Side-chain edits in a minibinder against a bacterial nitroreductase

An arginine stood out on a loop at this site of the target, a bacterial nitroreductase, offering both a positive charge and a long side chain to lie against. The binder was a three-helix protein of 70 residues. All structures and outcomes here were computed, with none measured in an assay.

Target sequence: MADTELAPNLPQWMKDHAERYLSSGGTDGHIYTLSRPGAPEITVPSLLLTTAGRKSGQRYLFPLFYGRTGGSYFVIASKGGAPEHPGWYRNILANPEVVIQVGTETMPAKARTATGEERARLWQQAVEFFPPYADYKVKAGEREIPVVVLDPVR

Starting binder: HMTPAQRRLEALLERFERLYDADASDEALEAAEREIVRVIRENGLNEDPFDGVATFVGYAYWARREARRR

In silico complex, binder last:
């Protein structure tokens, strides 16, 4: 905790969200709401992912939307369709042992990239709970957006 | 304490939102988005979870399409 930082370069609204999540111990921030005039709201659950930096070992905390798959969670390494993978994804490729906070529960987890039919199914679920992900796939072009399963460690 | 790159990104997001609120053309929004992506790439902001930035822009496009269907 003392050596964990919020990921740098977050927009202010995401930084505010993560700070509320942390300062409340997870009673505020678990559900994130997106709204615009004249459009339906989207409500989506979020978790805080802590990874070790692949170069420095510095631990960074990333707020991410998530879905459930069995007793595990999954997150999308979309980076808004940018051609490069997000830094947190590259961190977990180097060290898949992470910590997640889901609501008021904080737990160690092991990250793995979903492949094949598992990935396809989870991607469909992601588009169902957050329709804008469909646009991200188109913008990513040749980069296949990773779907990452976070398996809690007991 | 934002870095200069973060301040530039925040300014571009505000500009995108103003264009969105003014019902600017899809072409104008796409041009604004390209500038946001360029600043992210050129300043190494790709190393962070910018899913928040892309989610903001992607949600705005989706929300506009949904509003137009009303």
């Amino acid at each position: 905790m003392a050596d964990t930082e919020l990921a740098p370069n977050l927009p202010q609204w995401m930084k505010d969200h993560a700070e509320r999540y942390l300062s409340s111990g997870g009673t505020d921030g678990h559900i994130y709401t997106l709204s615009r005039p004249g459009a339906p709201e989207i409500t989506v659950p979020s978790l805080l992912l802590t990874t070790a930096g692949r170069k420095s070992g510095q631990r960074y905390l990333f707020p991410l939307f998530y879905g459930r798959t069995g007793g595990s969670y999954f997150v999308i390494a979309s980076k808004g369709g940018a051609p490069e993978h997000p830094g947190w994804y590259r961190n977990i490729l180097a060290n898949p042992e992470v910590v997640i906070q889901v609501g008021t529960e904080t737990m160690p987890a092991k990250a793995r990239t979903a492949t094949g039919e598992e990935r396809a199914r989870l991607w469909q679920q992601a588009v169902e709970f957050f329709p804008p992900y469909a646009d991200y796939k188109v913008k990513a072009g040749e980069r296949e957006i990773p779907v990452v399963v976070l398996d809690p460690v007991r | 304490h934002m870095t200069p790159a973060q301040r530039r990104l925040e300014a571009l997001l505000e500009r995108f939102e103003r264009l969105y609120d003014a019902d600017a053309s899809d072409e104008a929004l796409e041009a604004a988005e390209r500038e946001i992506v360029r600043v992210i790439r050129e300043n190494g902001l790709n190393e962070d979870p910018f899913d928040g930035v892309a989610t903001f822009v992607g949600y705005a496009y989706w929300a506009r399409r949904e509003a137009r269907r009303r």

That arginine, target Arg36, initially met binder Glu17 and Tyr20 from helix 1, and Tyr59 and Ala63 from helix 3, the helix that supplied most of the interface. Each step edited the running best, at first the starting binder, and was compared with it.

Step 1, Asp48→Phe in helix 3, scored below the starting binder and was dropped. The aspartate had only grazed target Lys79, Pro86 and Gly87, and the variant could not be placed reliably. Such light contacts explained little, though a bulky ring may have fitted poorly beside these loops.

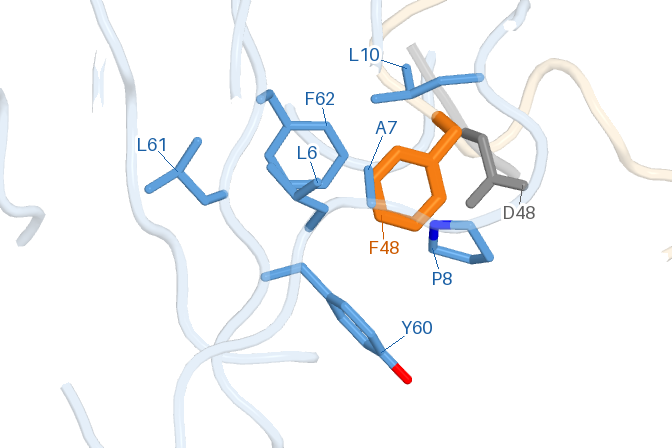
Binder Asp48→Phe laid onto the earlier pose near target Pro8, Leu10 and Phe62, with the old side chain gray, the new one orange and target residues blue. Throughout, dashed lines are the polar contacts of just the one model drawn; the discussion ignores those that don't recur across predictions.

With Asp51→Glu in helix 3, step 2 raised predicted affinity and became the running best. The aspartate had hydrogen-bonded to target Ser78. Glutamate bonded to that residue's backbone and lay against target Ser78, Pro86 and Trp88, suggesting that its extra methylene gave useful reach. The whole pose also shifted, bringing binder Leu9 against target Asn9, binder Glu17 against target Trp13, and the backbone of binder Tyr20 into a hydrogen bond with target Arg36.

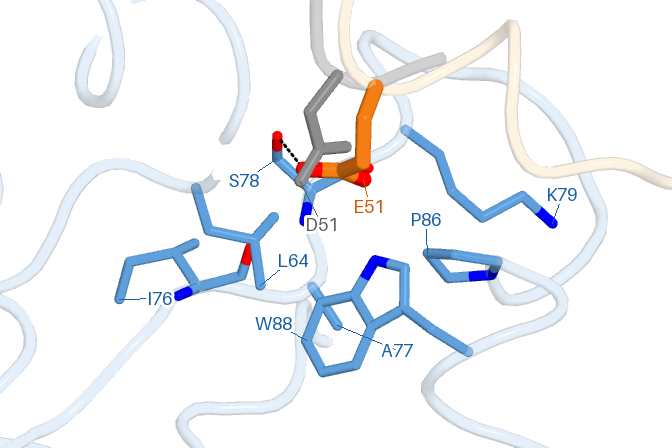
Binder Asp51→Glu with target Ser78, Lys79, Pro86 and Trp88.

Step 3 paired Gln6→Val in helix 1 with Arg41→Lys in helix 2, and computed binding went down, so neither was kept. Gln6 had scarcely reached target Asn9, whereas Arg41 had rested on target Pro83 and formed a salt bridge with Glu84. The shorter lysine may have served that loop less well despite its charge, but the variant had no dependable pose and the edits were not separated.

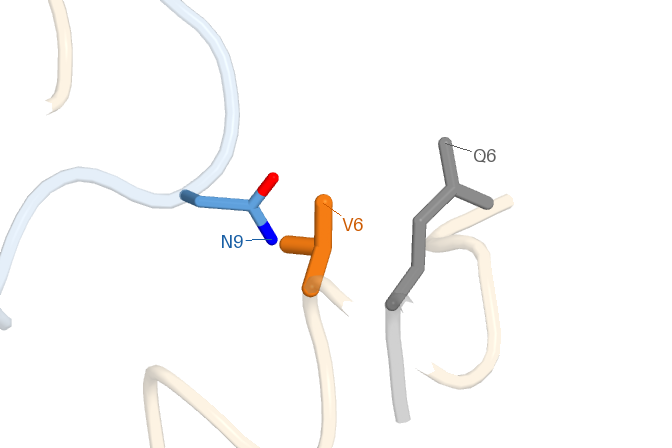
Binder Gln6→Val, overlaid on the earlier pose, beside target Asn9.

Pro49→Ala in helix 3, step 4, was predicted to be tolerated, leaving the running best unchanged. Alanine touched target Asn9 as proline had, although binder Thr55 lost contact with target Phe130. A small nonpolar side chain seemed sufficient here.

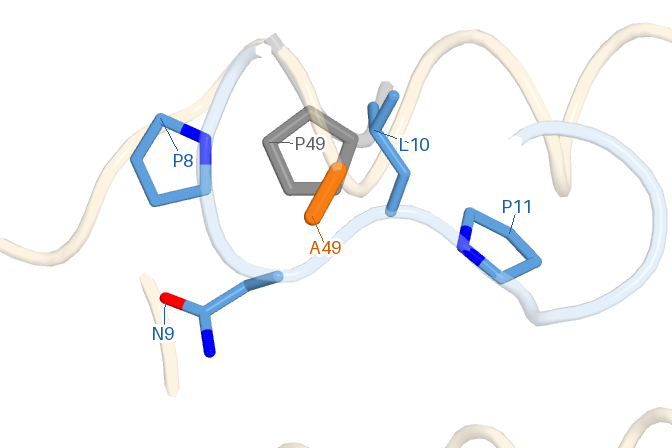
Binder Pro49→Ala beside target Pro8, Asn9, Leu10 and Pro11.

In step 5, Glu33→Asn in helix 2 came with Glu47→Ala in helix 3, and predicted affinity fell sharply. Both were discarded. Glu33 had formed a salt bridge with target Lys139, and Glu47 another with target Arg90, despite lying near the like charge of target Glu84. No trustworthy pose emerged. Losing charge pairing was a plausible cause, though each acid's share remained unknown.

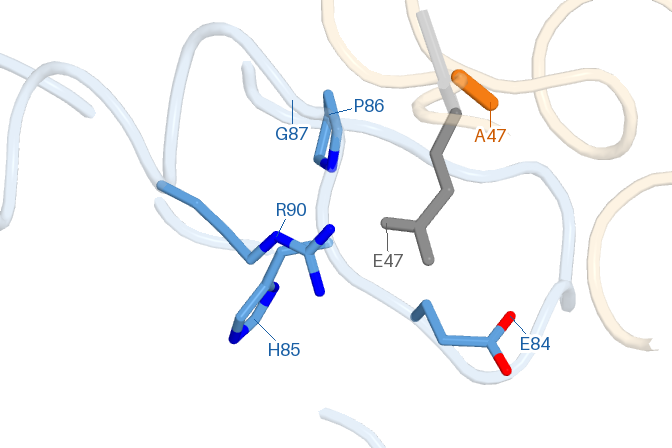
Binder Glu47→Ala, overlaid on the earlier pose, near target Glu84 and Arg90.

Step 6 combined Asp48→Phe and Gly58→Leu, both in helix 3, and scored far below the running best, which stood. By now Asp48 lay against target Phe62 and hydrogen-bonded to the backbone of target Gly87 and Trp88, bonds a phenyl ring cannot make. Gly58 had just brushed target Pro132 and Tyr136. The variant's placement was uncertain, and either larger side chain could have crowded the interface.

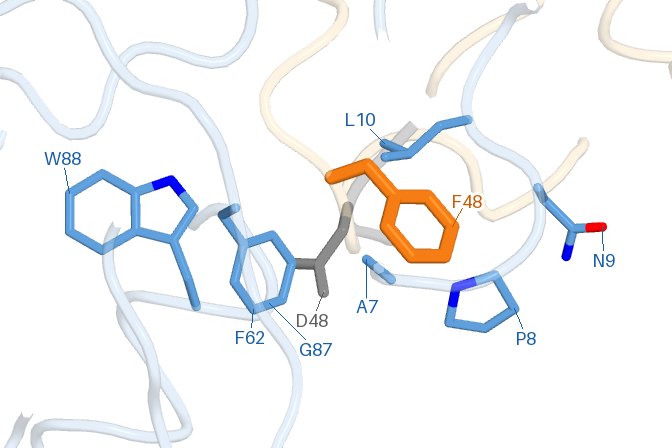
Binder Asp48→Phe with target Phe62, Gly87 and Trp88.

Computed binding went up with Phe56→Leu in helix 3, and this seventh step was carried forward. Phenylalanine had contacted target Trp13, Tyr32 and Leu34, while leucine kept only Trp13. However, the backbone of binder Gly52 gained a hydrogen bond to that tryptophan, and binder Thr55 settled against it. The smaller hydrophobe may have let the helix sit better on target Trp13, even as binder Glu17 lost touch with it.

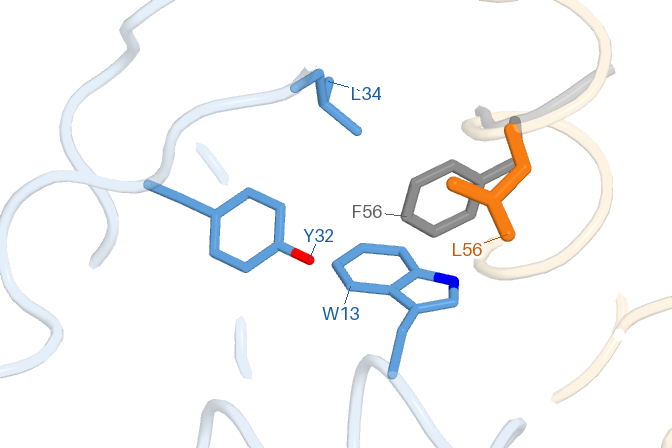
Binder Phe56→Leu with target Trp13, Tyr32 and Leu34.

Step 8, Tyr20→Phe in helix 1 with Glu47→Gln in helix 3, was predicted to be severely damaging and was set aside. Phenylalanine still lay on target Arg36 but lacked the tyrosine's side-chain and backbone hydrogen bonds to it. Glutamine removed a like charge near target Glu84 and only skimmed Gly87. Binder Thr55 and Ala60 left target Phe130 and Arg36, respectively, and binder Tyr59 lost its bond to the backbone of target Leu34. The hold on the arginine's loop apparently loosened, but neither edit could be blamed alone.

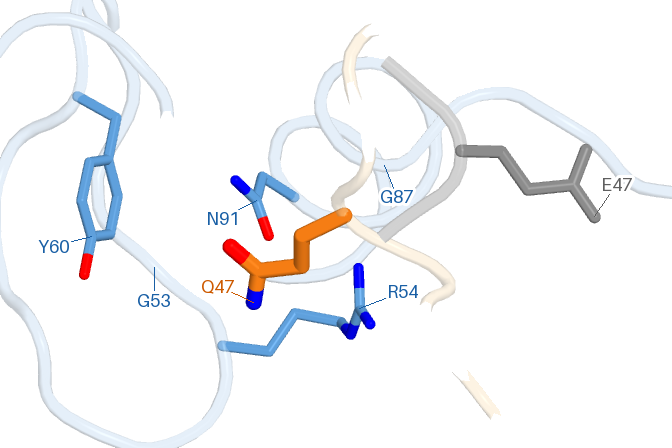
Binder Glu47→Gln near target Gly87 and Asn91, with the old binder laid onto the new pose.

After Tyr59→Asn in helix 3, step 9, predicted affinity fell steeply, and tyrosine stayed. It had hydrogen-bonded to the backbone of target Leu34, Arg36 and Pro40 while nestling against Leu34, Ser35, Arg36 and Ile42. The variant found no convincing pose. Asparagine can form hydrogen bonds, but probably lacked the reach and broad surface needed along this loop.

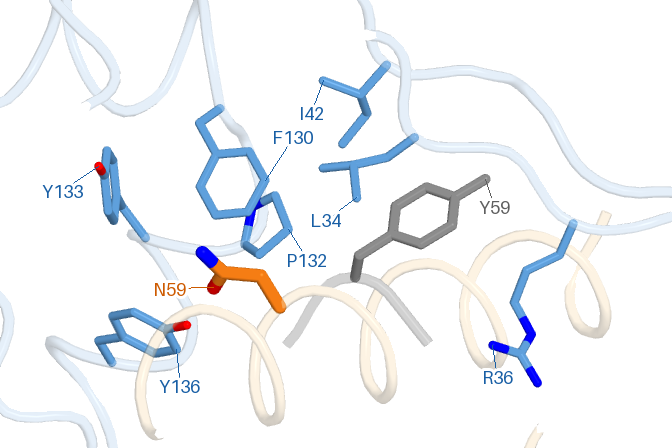
Binder Tyr59→Asn, overlaid on the earlier pose, with target Leu34, Arg36 and Ile42.

Step 10, Pro49→Asn, scored below the running best and was not retained. Proline's packing against target Asn9 gave way to a hydrogen bond with that residue's backbone and a contact with target Pro11. Elsewhere, binder Thr55 and Arg70 parted from target Phe130 and Pro40, respectively. Since alanine had been tolerated, the larger polar amide seemed a likelier cause than loss of the ring.

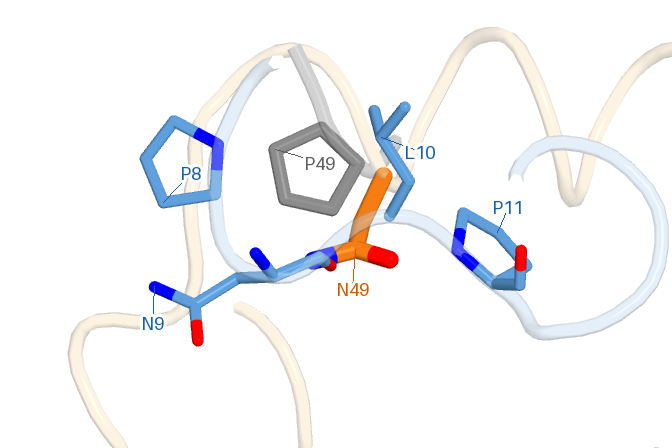
Binder Pro49→Asn beside target Asn9, Leu10 and Pro11.

For Gly58→Ile in step 11, computed binding went far down, so glycine remained. It had made only glancing contact with target Pro132 and Tyr136, and the variant could not be positioned with confidence. The helix probably passed too close to the target for a branched side chain, which would also fit the leucine result in step 6.

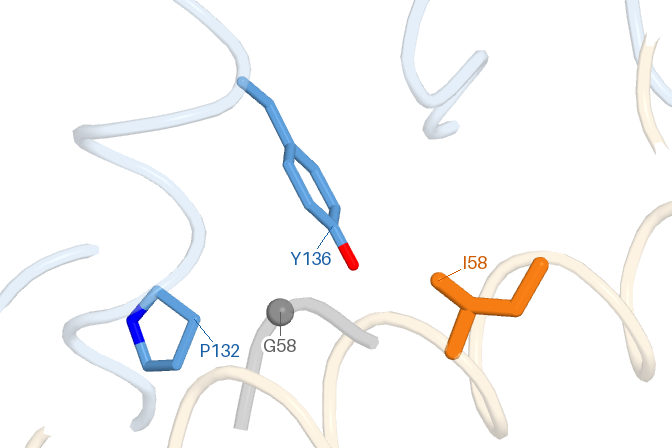
Binder Gly58→Ile, overlaid on the earlier pose, with target Pro132 and Tyr136.

Step 12 joined Leu13→Tyr in helix 1 to Pro49→Ala, and predicted affinity rose, giving a new running best. Leucine had hardly reached target Asn9 and Pro11, whereas tyrosine hydrogen-bonded to the Asn9 backbone and covered Leu10 and Pro11. Alanine kept the contact with target Asn9 and added Leu10. Binder Phe16 and Glu17 met target Trp13, and binder Leu45 met target Asn9, while Glu17 gave up target Pro11 and Gln12. Because alanine alone had been neutral in an earlier design, tyrosine was the likelier contributor.

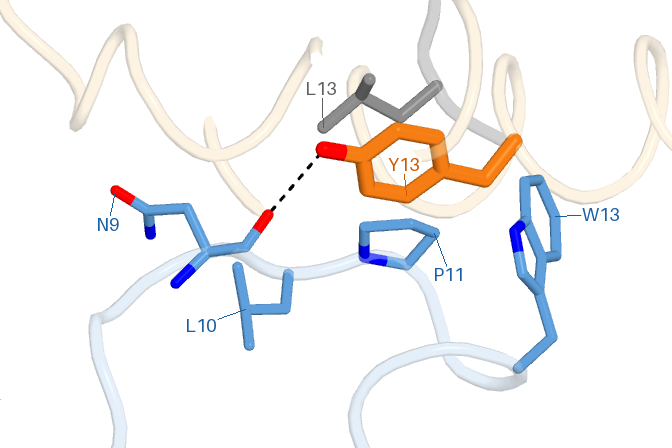
Binder Leu13→Tyr with target Asn9, Leu10, Pro11 and Trp13.

Tyr20→Phe and Asn46→Asp, the latter in the loop before helix 3, were predicted to be damaging in step 13 and were dropped. Phenylalanine preserved the packing and backbone hydrogen bond with target Arg36. Aspartate still touched target Pro8 but lost asparagine's hydrogen bonds to Pro8 and Asn9, along with its packing against Asn9. Other binder contacts with target Asn9 and Trp13 were reshuffled. The local losses pointed toward position 46, where aspartate lacks the amide's hydrogen-bond donor, but that edit was never isolated.

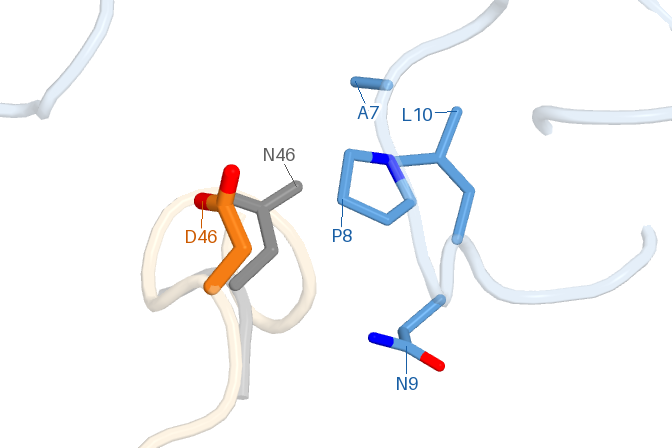
Binder Asn46→Asp beside target Ala7, Pro8, Asn9 and Leu10.

Step 14 made Phe50→Ile and Tyr61→Arg in helix 3, and the pair scored above the running best and replaced it. The old rings had rested on target Lys79 and Asp135, respectively, and their replacements only grazed those partners. Binder Thr55 regained target Trp13 as binder Phe16 and Glu17 lost it. Arginine may have suited the nearby acid, but no salt bridge appeared, and the contacts did not clearly explain the gain.

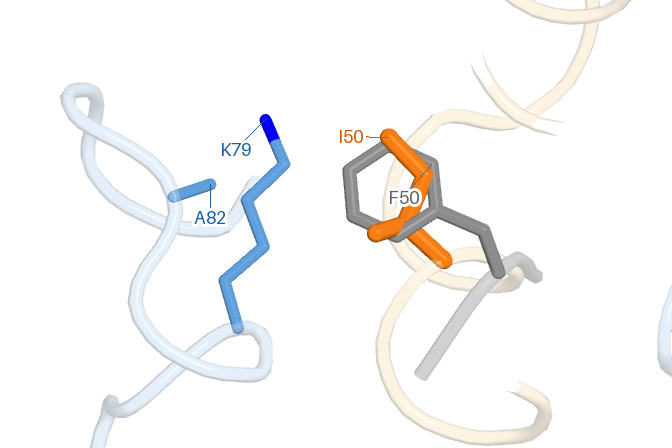
Binder Phe50→Ile with target Lys79 and Ala82.

Arg65→His in helix 3, step 15, left computed binding about level and was not adopted. Arginine had formed a salt bridge with target Asp135, while histidine made no persistent contact, suggesting that this bridge contributed little.

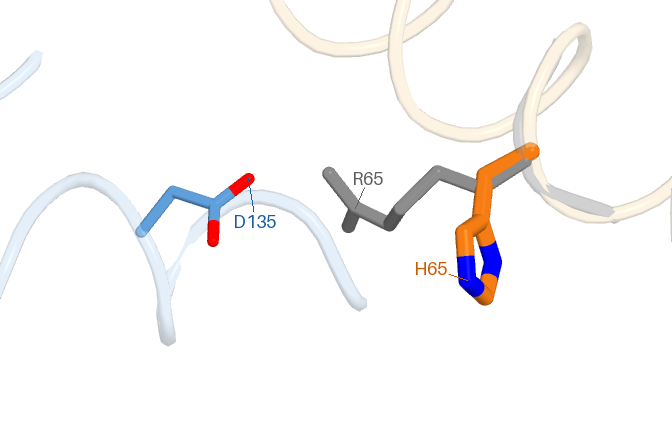
Binder Arg65→His with target Asp135.

In step 16, Glu17→Ser in helix 1 and Ala67→Val in helix 3 scored about the same as the running best, which was retained. Glutamate's faint contact with target Gln12 vanished with serine. Valine leaned on target Ala39, where alanine had brushed Gly38 and Pro40. Both positions appeared peripheral.

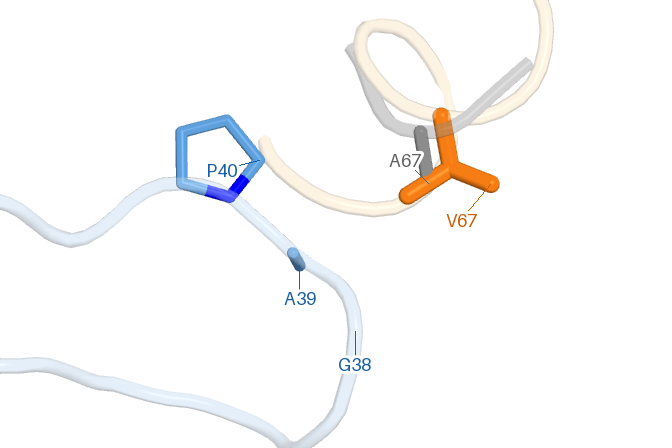
Binder Ala67→Val with target Gly38, Ala39 and Pro40.

The overall best was the design from step 14, which scored far above the start and had a confidently predicted interface. It carried Leu13→Tyr, Pro49→Ala, Phe50→Ile, Asp51→Glu, Phe56→Leu and Tyr61→Arg.

Final binder: HMTPAQRRLEALYERFERLYDADASDEALEAAEREIVRVIRENGLNEDAIEGVATLVGYARWARREARRR

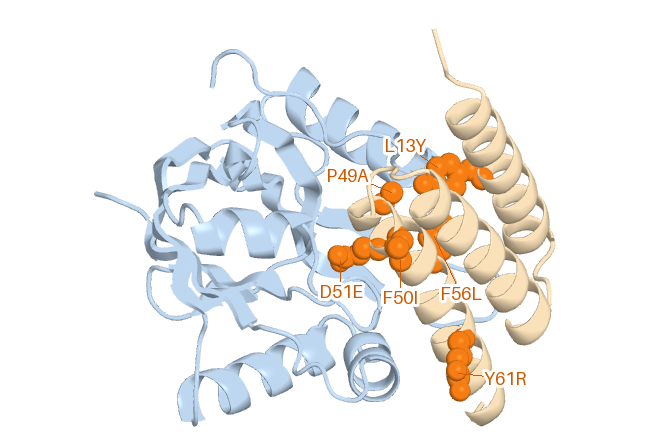
The whole final complex, with the target pale blue, the binder pale orange and side chains that differ from the start as orange spheres.

The predictions favored a binder whose third helix fitted closely to the target. That meant tyrosine at binder position 59 for the backbone around target Arg36, glycine at 58 opposite target Pro132 and Tyr136, and leucine at 56 against target Trp13. They also favored aspartate at binder position 48 for the backbone of target Gly87 and Trp88, and glutamate at 51, which finally lay against target Phe62 and Lys79. Along the target loop from Pro8 to Pro11, the preferred binder residues were tyrosine at 13 and alanine or proline at 49. Paired edits gave less certain support for keeping binder Tyr20, Glu33, Arg41, Asn46 and Glu47, and for Ile50 with Arg61, while positions 17, 65 and 67 looked permissive. The changes to avoid, by these predictions, were a bulky ring at binder position 48, a polar amide at 49, a large side chain at 58, a short one at 59, and removal of the acids at 33 and 47 together.